Student: The target is a helix-turn-helix domain-containing protein from Nostocales, with this sequence: MKLNSLGYSARPTLDNYSCQEIAQVLQLNFSTVTRWVKRGWLKATRRSARHYQIRRWHLKQFFENPPQSIKKRIAALDTEAINYLLGRKA

The starting binder is a nanobody, numbered sequentially along its chain: QVQLVESGGGLVRTGGSLRLSCAASGSIFFDLFLKWYRQAPGLQREWIATIWADGSVVYASSVEGRFTGSRENEETVYLYLNNLEPEDTAVYYCEVFDFDYSRTYWGQGTQVTVSS

This is the structural model for those sequences.
Amino acid sequence: MKLNSLGYSARPTLDNYSCQEIAQVLQLNFSTVTRWVKRGWLKATRRSARHYQIRRWHLKQFFENPPQSIKKRIAALDTEAINYLLGRKA
Amino acid sequence: QVQLVESGGGLVRTGGSLRLSCAASGSIFFDLFLKWYRQAPGLQREWIATIWADGSVVYASSVEGRFTGSRENEETVYLYLNNLEPEDTAVYYCEVFDFDYSRTYWGQGTQVTVSS
């Protein structure tokens, strides 16, 4: 897996991610990640009228037990990309 | 230091069965998931199954219905290979993500050879 062109801005120094950052690292459409939030599968905190922040802890919980309907899709994701989102600390 | 060891491979006839295991040296928890892959000579590594923390398993279509994954405990998982075909011949690997150490671990692999 390669880091995107926004490598520094995608690093989780504050243990939070935007939906856009998650989508970029996982190589998914932005709408896919926002759907996870809107369905209540991926917990997020609304920081303003237009922005969600996803804590790393909640992203971990999501990957541990995703809804059955998307388990196969999650299983196909690059483990290194998931590791980047969940495992690295500044 | 954590190491993963795959075992249970061998030579079997077409239609035969094997049980592969993936065991951690040391105490690690499979907090997220464990993935099984296989690689035949000259081919790219193929994902075949993922065992989730809740014990559920998802499979690649090439092995669904024939392979069954299970979690024995916090340190050991199995992959049951049934109705094996020559095309299943490969080195089988497990990969685990250890959330506490923020690391991905691989084993050295176990050879499965299916004769006609």

How does it sit on the target?

Tutor: All the structures and outcomes here reflect a computational picture of the interface rather than laboratory measurements. The nanobody covers a largely helical patch. In CDR2, Trp52 lies against the target's Pro66, Lys71, Ile74 and Ala75, while Asp54 and Ser56 make polar contacts with that lysine. The binder's Lys35 and Glu95 both hydrogen-bond to target Thr79. Leu32 in CDR1 rests on target Phe63 and Glu64, and CDR3 reaches target Lys60, Asn83, Leu86 and Gly87. The binder's own Glu64, in the framework, forms a salt bridge with target Lys72.

Student: With that as the baseline, what does E95L do?

Tutor: The modelled interaction gets weaker. Glu95, in CDR3, both touches and hydrogen-bonds to target Thr79, whereas the leucine mutant has no reliable pose. Leucine's side chain cannot accept a hydrogen bond from threonine, which may be the cost.

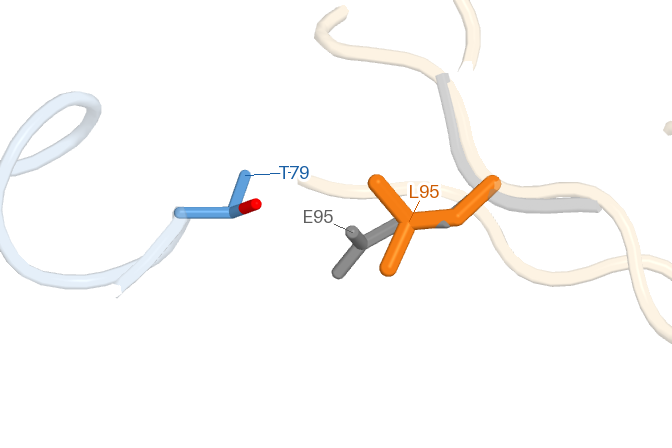
E95L is laid onto the earlier design's pose, with the old side chain gray, the new one orange and target Thr79 blue. Each close-up shows one of several predicted models, with close polar atoms joined by dashes; the discussion ignores those that don't recur across predictions.

Student: What about S56G in CDR2?

Tutor: It is predicted to bind worse. Ser56 hydrogen-bonds to target Lys71, and with glycine the binder's placement becomes uncertain. Losing the hydroxyl or loosening the loop could each be responsible.

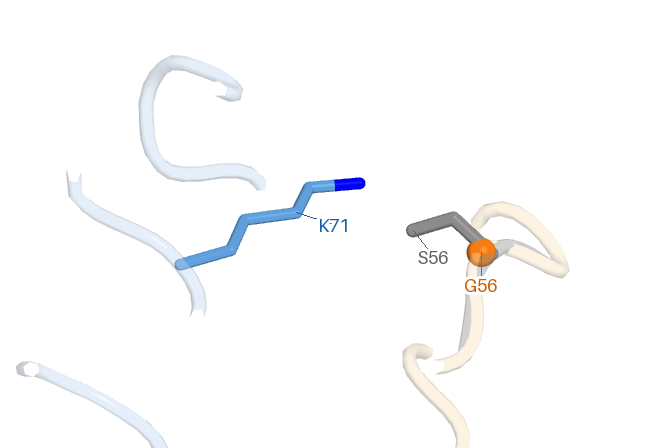
S56G is shown beside target Lys71.

Student: And S56D?

Tutor: The prediction is about level, so the baseline stays. A salt bridge replaces the hydrogen bond to target Lys71, and the binder's Thr50 and Val58 add contacts with target Ala75. Aspartate suits a neighbouring lysine, but an exposed charge pair may offer little over serine's bond.

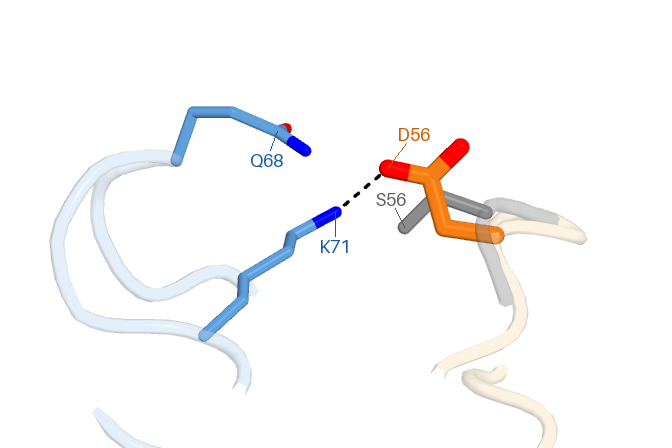
S56D appears with target Gln68 and Lys71.

Student: How does F97L in CDR3 fare?

Tutor: The modelled interaction gets stronger, and this mutant becomes the baseline. Phe97 rests on target Asn83, while leucine also reaches Thr79 and Ile82, suggesting that a smaller, branched side chain fits this helix more closely. Elsewhere, the backbone of binder Arg103 gains a hydrogen bond to target Asn83, although binder Asp31 comes near the similarly charged target Glu64.

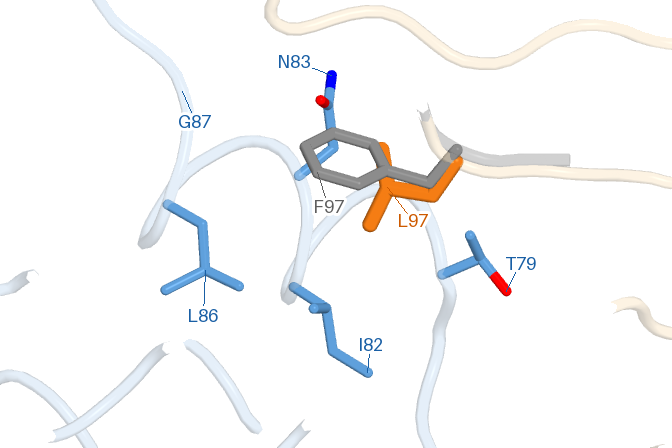
F97L is shown among target Thr79, Ile82, Asn83, Leu86 and Gly87.

Student: What happens with S56W?

Tutor: This mutant is predicted to bind worse. Where serine bonds to target Lys71, tryptophan leaves no dependable arrangement to inspect. Its large ring is plausibly a poor substitute for a small hydrogen-bond acceptor.

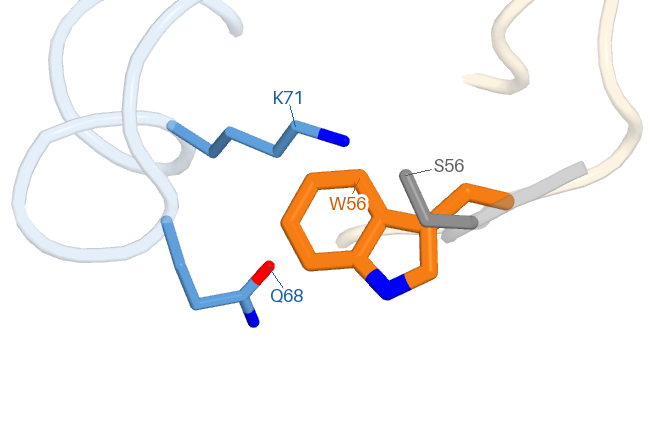
S56W is drawn with target Gln68 and Lys71.

Student: And E95R?

Tutor: The modelled interaction gets much weaker. Glutamate's bond to target Thr79 gives way to a complex that cannot be placed with confidence. Arginine is longer and reverses the charge, so it might crowd the site or repel binder Lys35, which bonds to the same threonine.

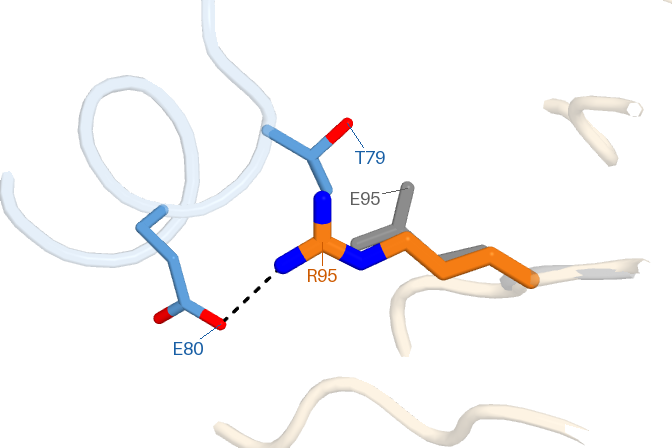
E95R appears beside target Thr79 and Glu80.

Student: What does R103I in CDR3 do?

Tutor: Predicted binding gets worse. Arg103 hydrogen-bonds through its backbone to target Asn83, which isoleucine only grazes. Since the bond belongs to the backbone, the branched side chain may act by shifting the loop. Binder Asp31 also moves clear of target Glu64, but that does not rescue the mutant.

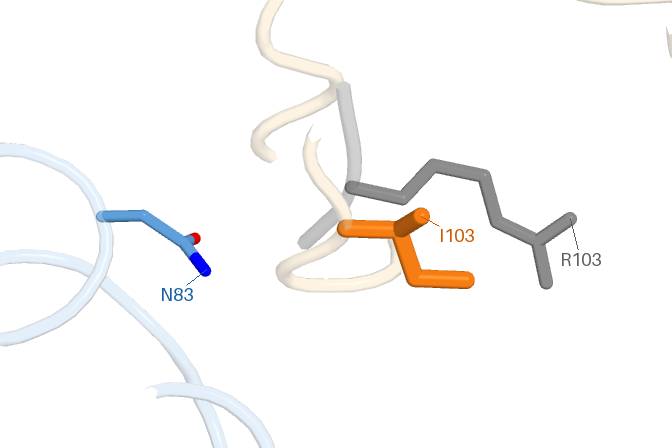
R103I is shown with target Asn83.

Student: How about W52N in CDR2?

Tutor: It is predicted to bind far worse. Tryptophan spans target Pro66, Lys71, Ile74 and Ala75, and the asparagine mutant has no trustworthy pose. A small polar amide probably cannot cover that broad, mostly nonpolar surface.

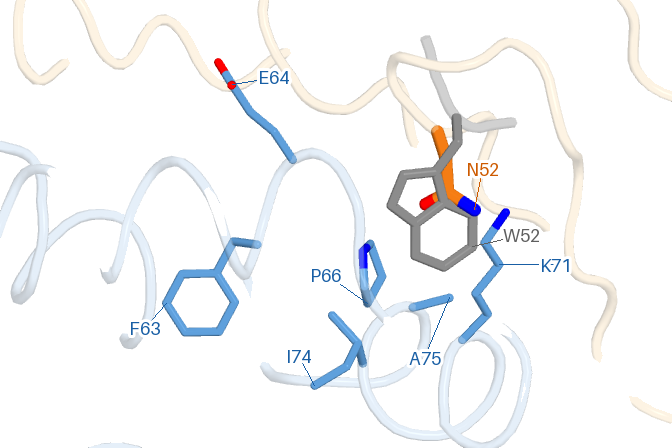
W52N is shown among target Phe63, Glu64, Pro66, Lys71, Ile74 and Ala75.

Student: What comes of F99Y in CDR3?

Tutor: The modelled interaction is essentially unchanged, and phenylalanine stays. Phe99 lies against target Lys60 and Leu86, while tyrosine keeps no consistent contact. The contacts do not explain why that loss is tolerated.

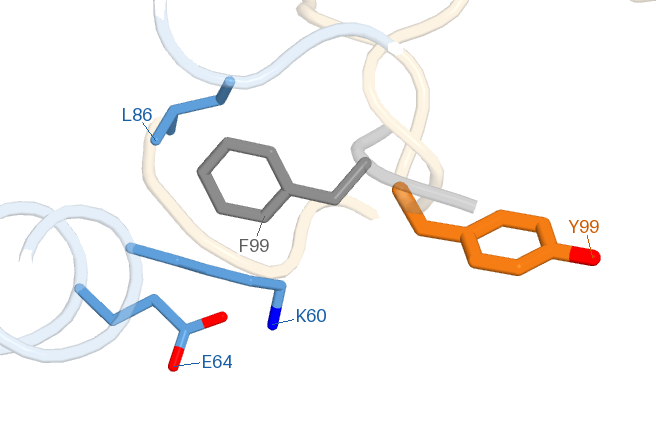
F99Y appears with target Lys60, Glu64 and Leu86.

Student: And Y101R, in the same loop?

Tutor: This mutant is predicted to bind far better and becomes the baseline, carrying F97L/Y101R. Neither tyrosine nor arginine has a steady partner on the target. However, binder Thr104 now meets target Glu80 and Asn83, and binder Asp31 is no longer close to target Glu64. An indirect effect on loop shape or charge balance is plausible, though the contacts leave the size of the gain unexplained.

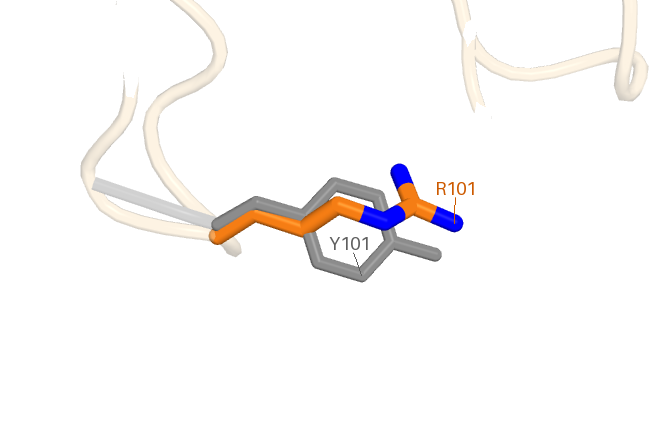
Y101R is shown with no target residue near enough to draw.

Student: What does F99E do?

Tutor: The modelled interaction becomes much weaker. Glutamate forms a salt bridge with target Lys60 and touches Arg88, but gives up phenylalanine's contact with Leu86 and sits near the target's negative Glu64. Binder Glu95 also approaches target Glu80. Meanwhile, binder Leu97 loses target Ile82, and binder Arg103 and Thr104 lose their contacts with target Asn83. Since tyrosine is tolerated, the charge and the wider disturbance seem likelier causes than the missing Leu86 contact alone.

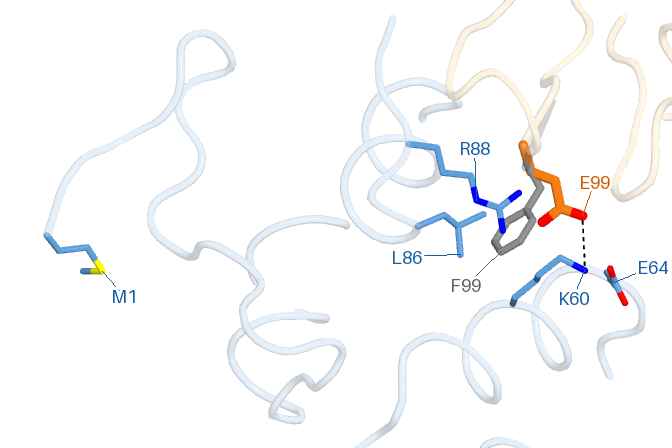
F99E is drawn with target Met1, Lys60, Glu64, Leu86 and Arg88.

Student: How does S102V in CDR3 turn out?

Tutor: It is predicted to bind much worse. In this baseline, the backbone of Ser102 hydrogen-bonds to target Asn83. Valine trades that bond for packing against target Asn83, Gly87 and Arg88, while binder Leu97 leaves target Ile82 and binder Thr104 leaves target Glu80 and Asn83. Its branched side chain may lever the loop off the helix.

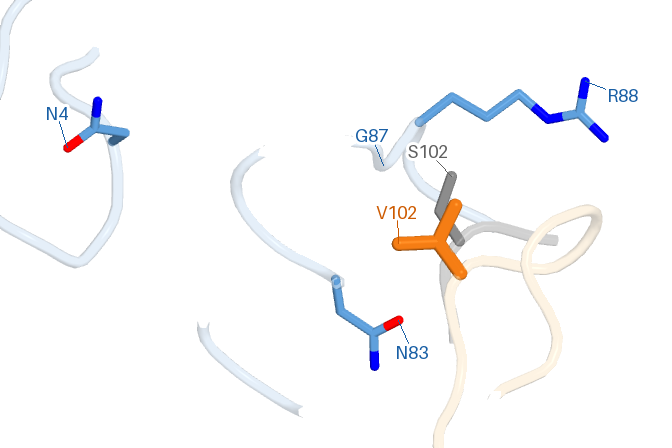
S102V appears with target Asn4, Asn83, Gly87 and Arg88.

Student: What about L32P in CDR1?

Tutor: The modelled interaction weakens. Leu32 currently touches target Phe63, Glu64 and Leu86, and proline fails to reach Leu86. Binder Asp31 again nears target Glu64, and binder Leu97 loses target Thr79. Proline's shorter reach and constrained backbone could both matter.

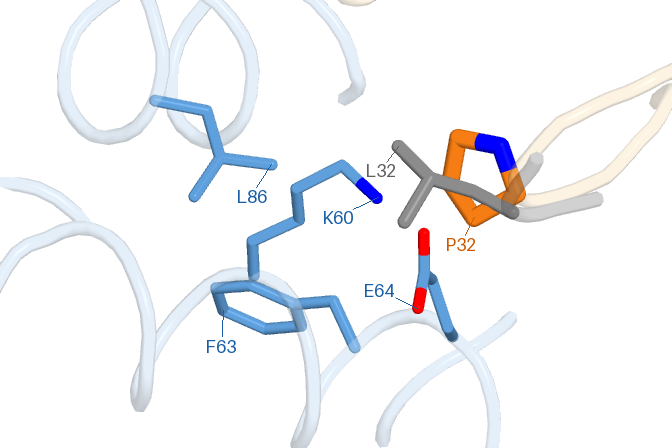
L32P is shown with target Lys60, Phe63, Glu64 and Leu86.

Student: And E95D?

Tutor: Predicted binding holds about steady, so Glu95 stays. Aspartate preserves both the packing and the hydrogen bond with target Thr79. The binder's Trp47 and Thr50 gain bonds to the backbone of target Ala75, while its Lys35, Trp52 and Asp54 lose their links to target Thr79, Ile74 and Lys71, respectively. Set beside leucine and arginine, this suggests that the acidic group matters more than its exact reach.

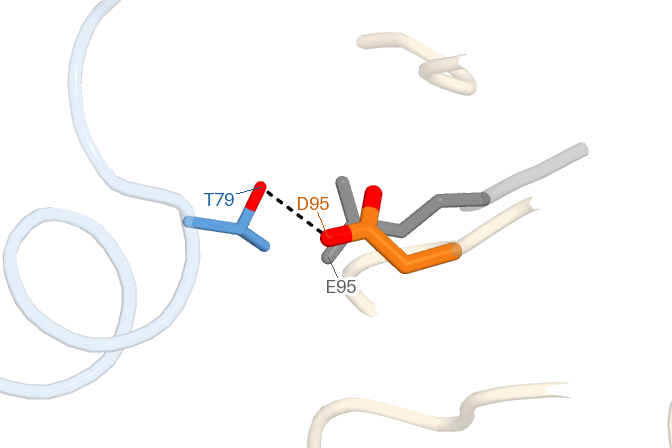
E95D is drawn beside target Thr79.

Student: What happens with F33L in CDR1?

Tutor: The modelled interaction gets far weaker. Phe33 rests against target Ile82, whereas leucine finds no lasting contact. Binder Leu97 also loses that isoleucine, and binder Leu32 leaves target Phe63 and Glu64, although binder Trp52 and Phe99 pick up contacts in that area. The ring at position 33 may support the surrounding loops as well as touching the target.

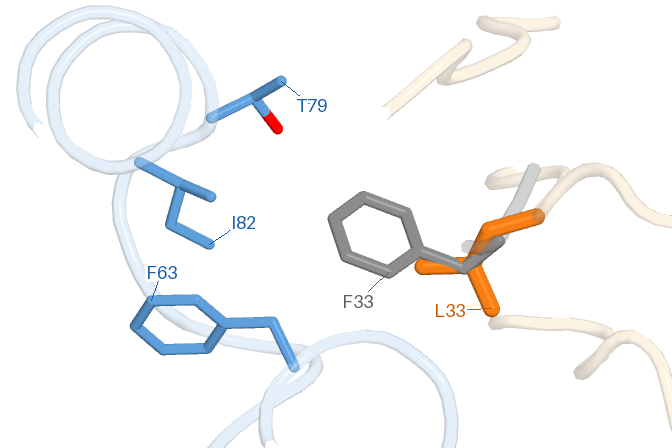
F33L appears with target Phe63, Thr79 and Ile82.

Student: How about D54L in CDR2?

Tutor: That mutant is predicted to bind worse. Aspartate's salt bridge with target Lys71 is exchanged for leucine's contact with target Asn65. A nonpolar side chain probably gains little among these polar neighbours.

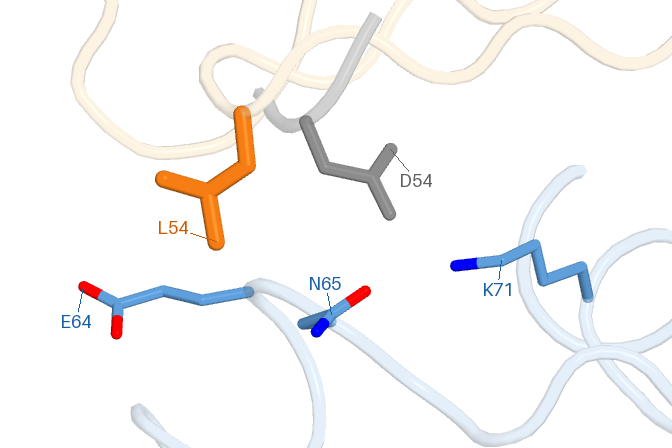
D54L is shown with target Glu64, Asn65 and Lys71.

Student: What does S102D do?

Tutor: It makes the modelled interaction weaker. Aspartate keeps serine's backbone bond to target Asn83, adds a side-chain bond to it and touches target Lys89. Yet binder Arg103 and Thr104 lose their contacts with that asparagine, and binder Leu97 loses target Ile82. As with valine, a larger residue seems to gain contacts at its neighbours' expense.

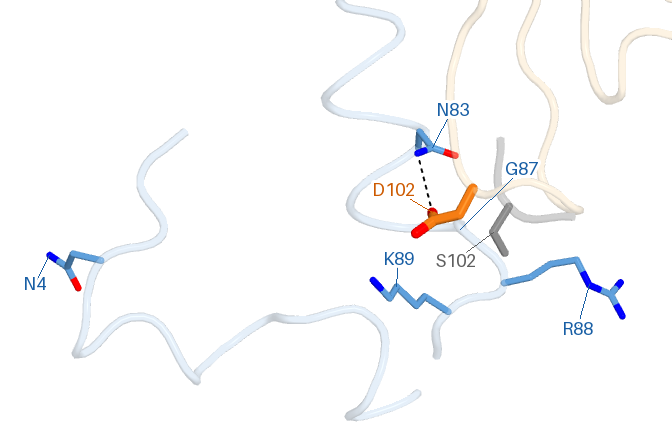
S102D is drawn with target Asn4, Asn83, Gly87, Arg88 and Lys89.

Student: And V58A in CDR2?

Tutor: It is predicted to bind better, so V58A joins the baseline. Valine lies against target Lys71 and Lys72, while alanine only brushes them and Ala75. The binder's Trp47 and Thr50 now hydrogen-bond to the backbone of target Ala75, and Trp47 also meets target Ala76. Removing bulk may let this face settle closer, even though binder Trp52 loses target Ile74 and binder Asp54 loses its salt bridge. Similar shifts accompany E95D without a gain, however, so they are at best a partial explanation.

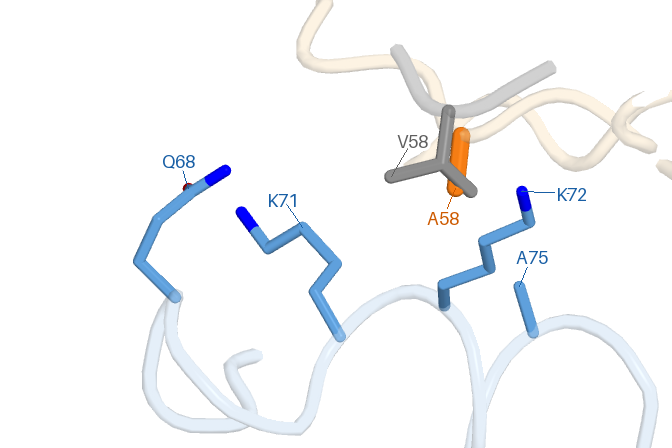
V58A appears with target Gln68, Lys71, Lys72 and Ala75.

Student: What about S56K?

Tutor: The modelled interaction gets weaker, and serine stays. Its hydrogen bond to target Lys71 gives way to glancing contact with target Asn65 and Lys71, and binder Leu97 loses target Thr79. A positively charged lysine cannot accept that bond and may repel its former partner.

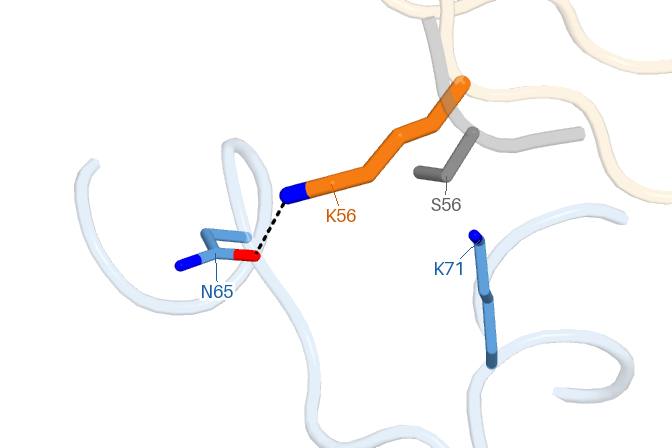
S56K is shown beside target Asn65 and Lys71.

Student: Which design comes out best overall?

Tutor: V58A/F97L/Y101R, which has a confidently modelled interface and is predicted to bind far better than the starting nanobody. Its sequence is: QVQLVESGGGLVRTGGSLRLSCAASGSIFFDLFLKWYRQAPGLQREWIATIWADGSVAYASSVEGRFTGSRENEETVYLYLNNLEPEDTAVYYCEVLDFDRSRTYWGQGTQVTVSS

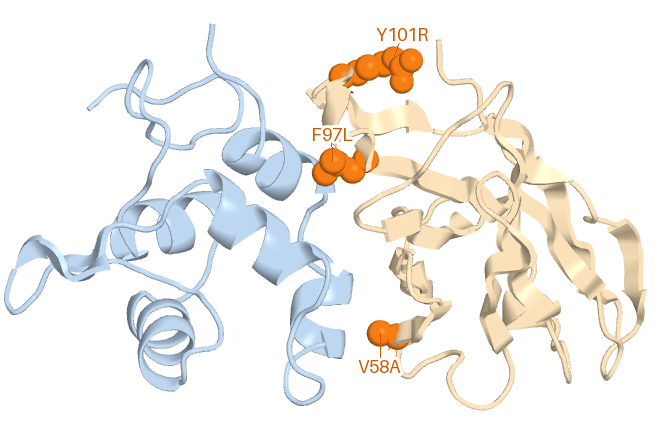
The whole final complex shows the target in pale blue and the binder in pale orange, with the side chains of V58A/F97L/Y101R as orange spheres.

Student: So what does this target want from a binder?

Tutor: The predictions favor nonpolar side chains shaped to each part of the site. The binder's Trp52 covers the patch around target Pro66, Lys71 and Ala75, and its Phe33 meets target Ile82; the smaller replacement for either is very costly. Binder Leu32 suits target Phe63 and Glu64 better than proline does. Less bulk is favored elsewhere, with Leu97 along target Thr79, Ile82 and Asn83, and Ala58 beside target Lys71 and Lys72. Binder position 99 accepts phenylalanine or tyrosine.

Among the binder's polar positions, they favor glutamate or aspartate at 95, facing target Thr79, and a small acceptor such as serine or aspartate at 56, facing target Lys71. Aspartate does better than leucine at 54, although the best design manages without its salt bridge. In CDR3, they favor Ser102, Arg103 and Arg101, the last bringing a large gain without any steady target contact.

They argue against leucine or arginine at binder position 95, glycine, tryptophan or lysine at 56, glutamate at 99, valine or aspartate at 102, and isoleucine at 103. Above all, they favor keeping CDR3 seated along the target helix from Thr79 to Asn83, since mutants that gain a local contact while loosening that fit are repeatedly predicted to bind worse.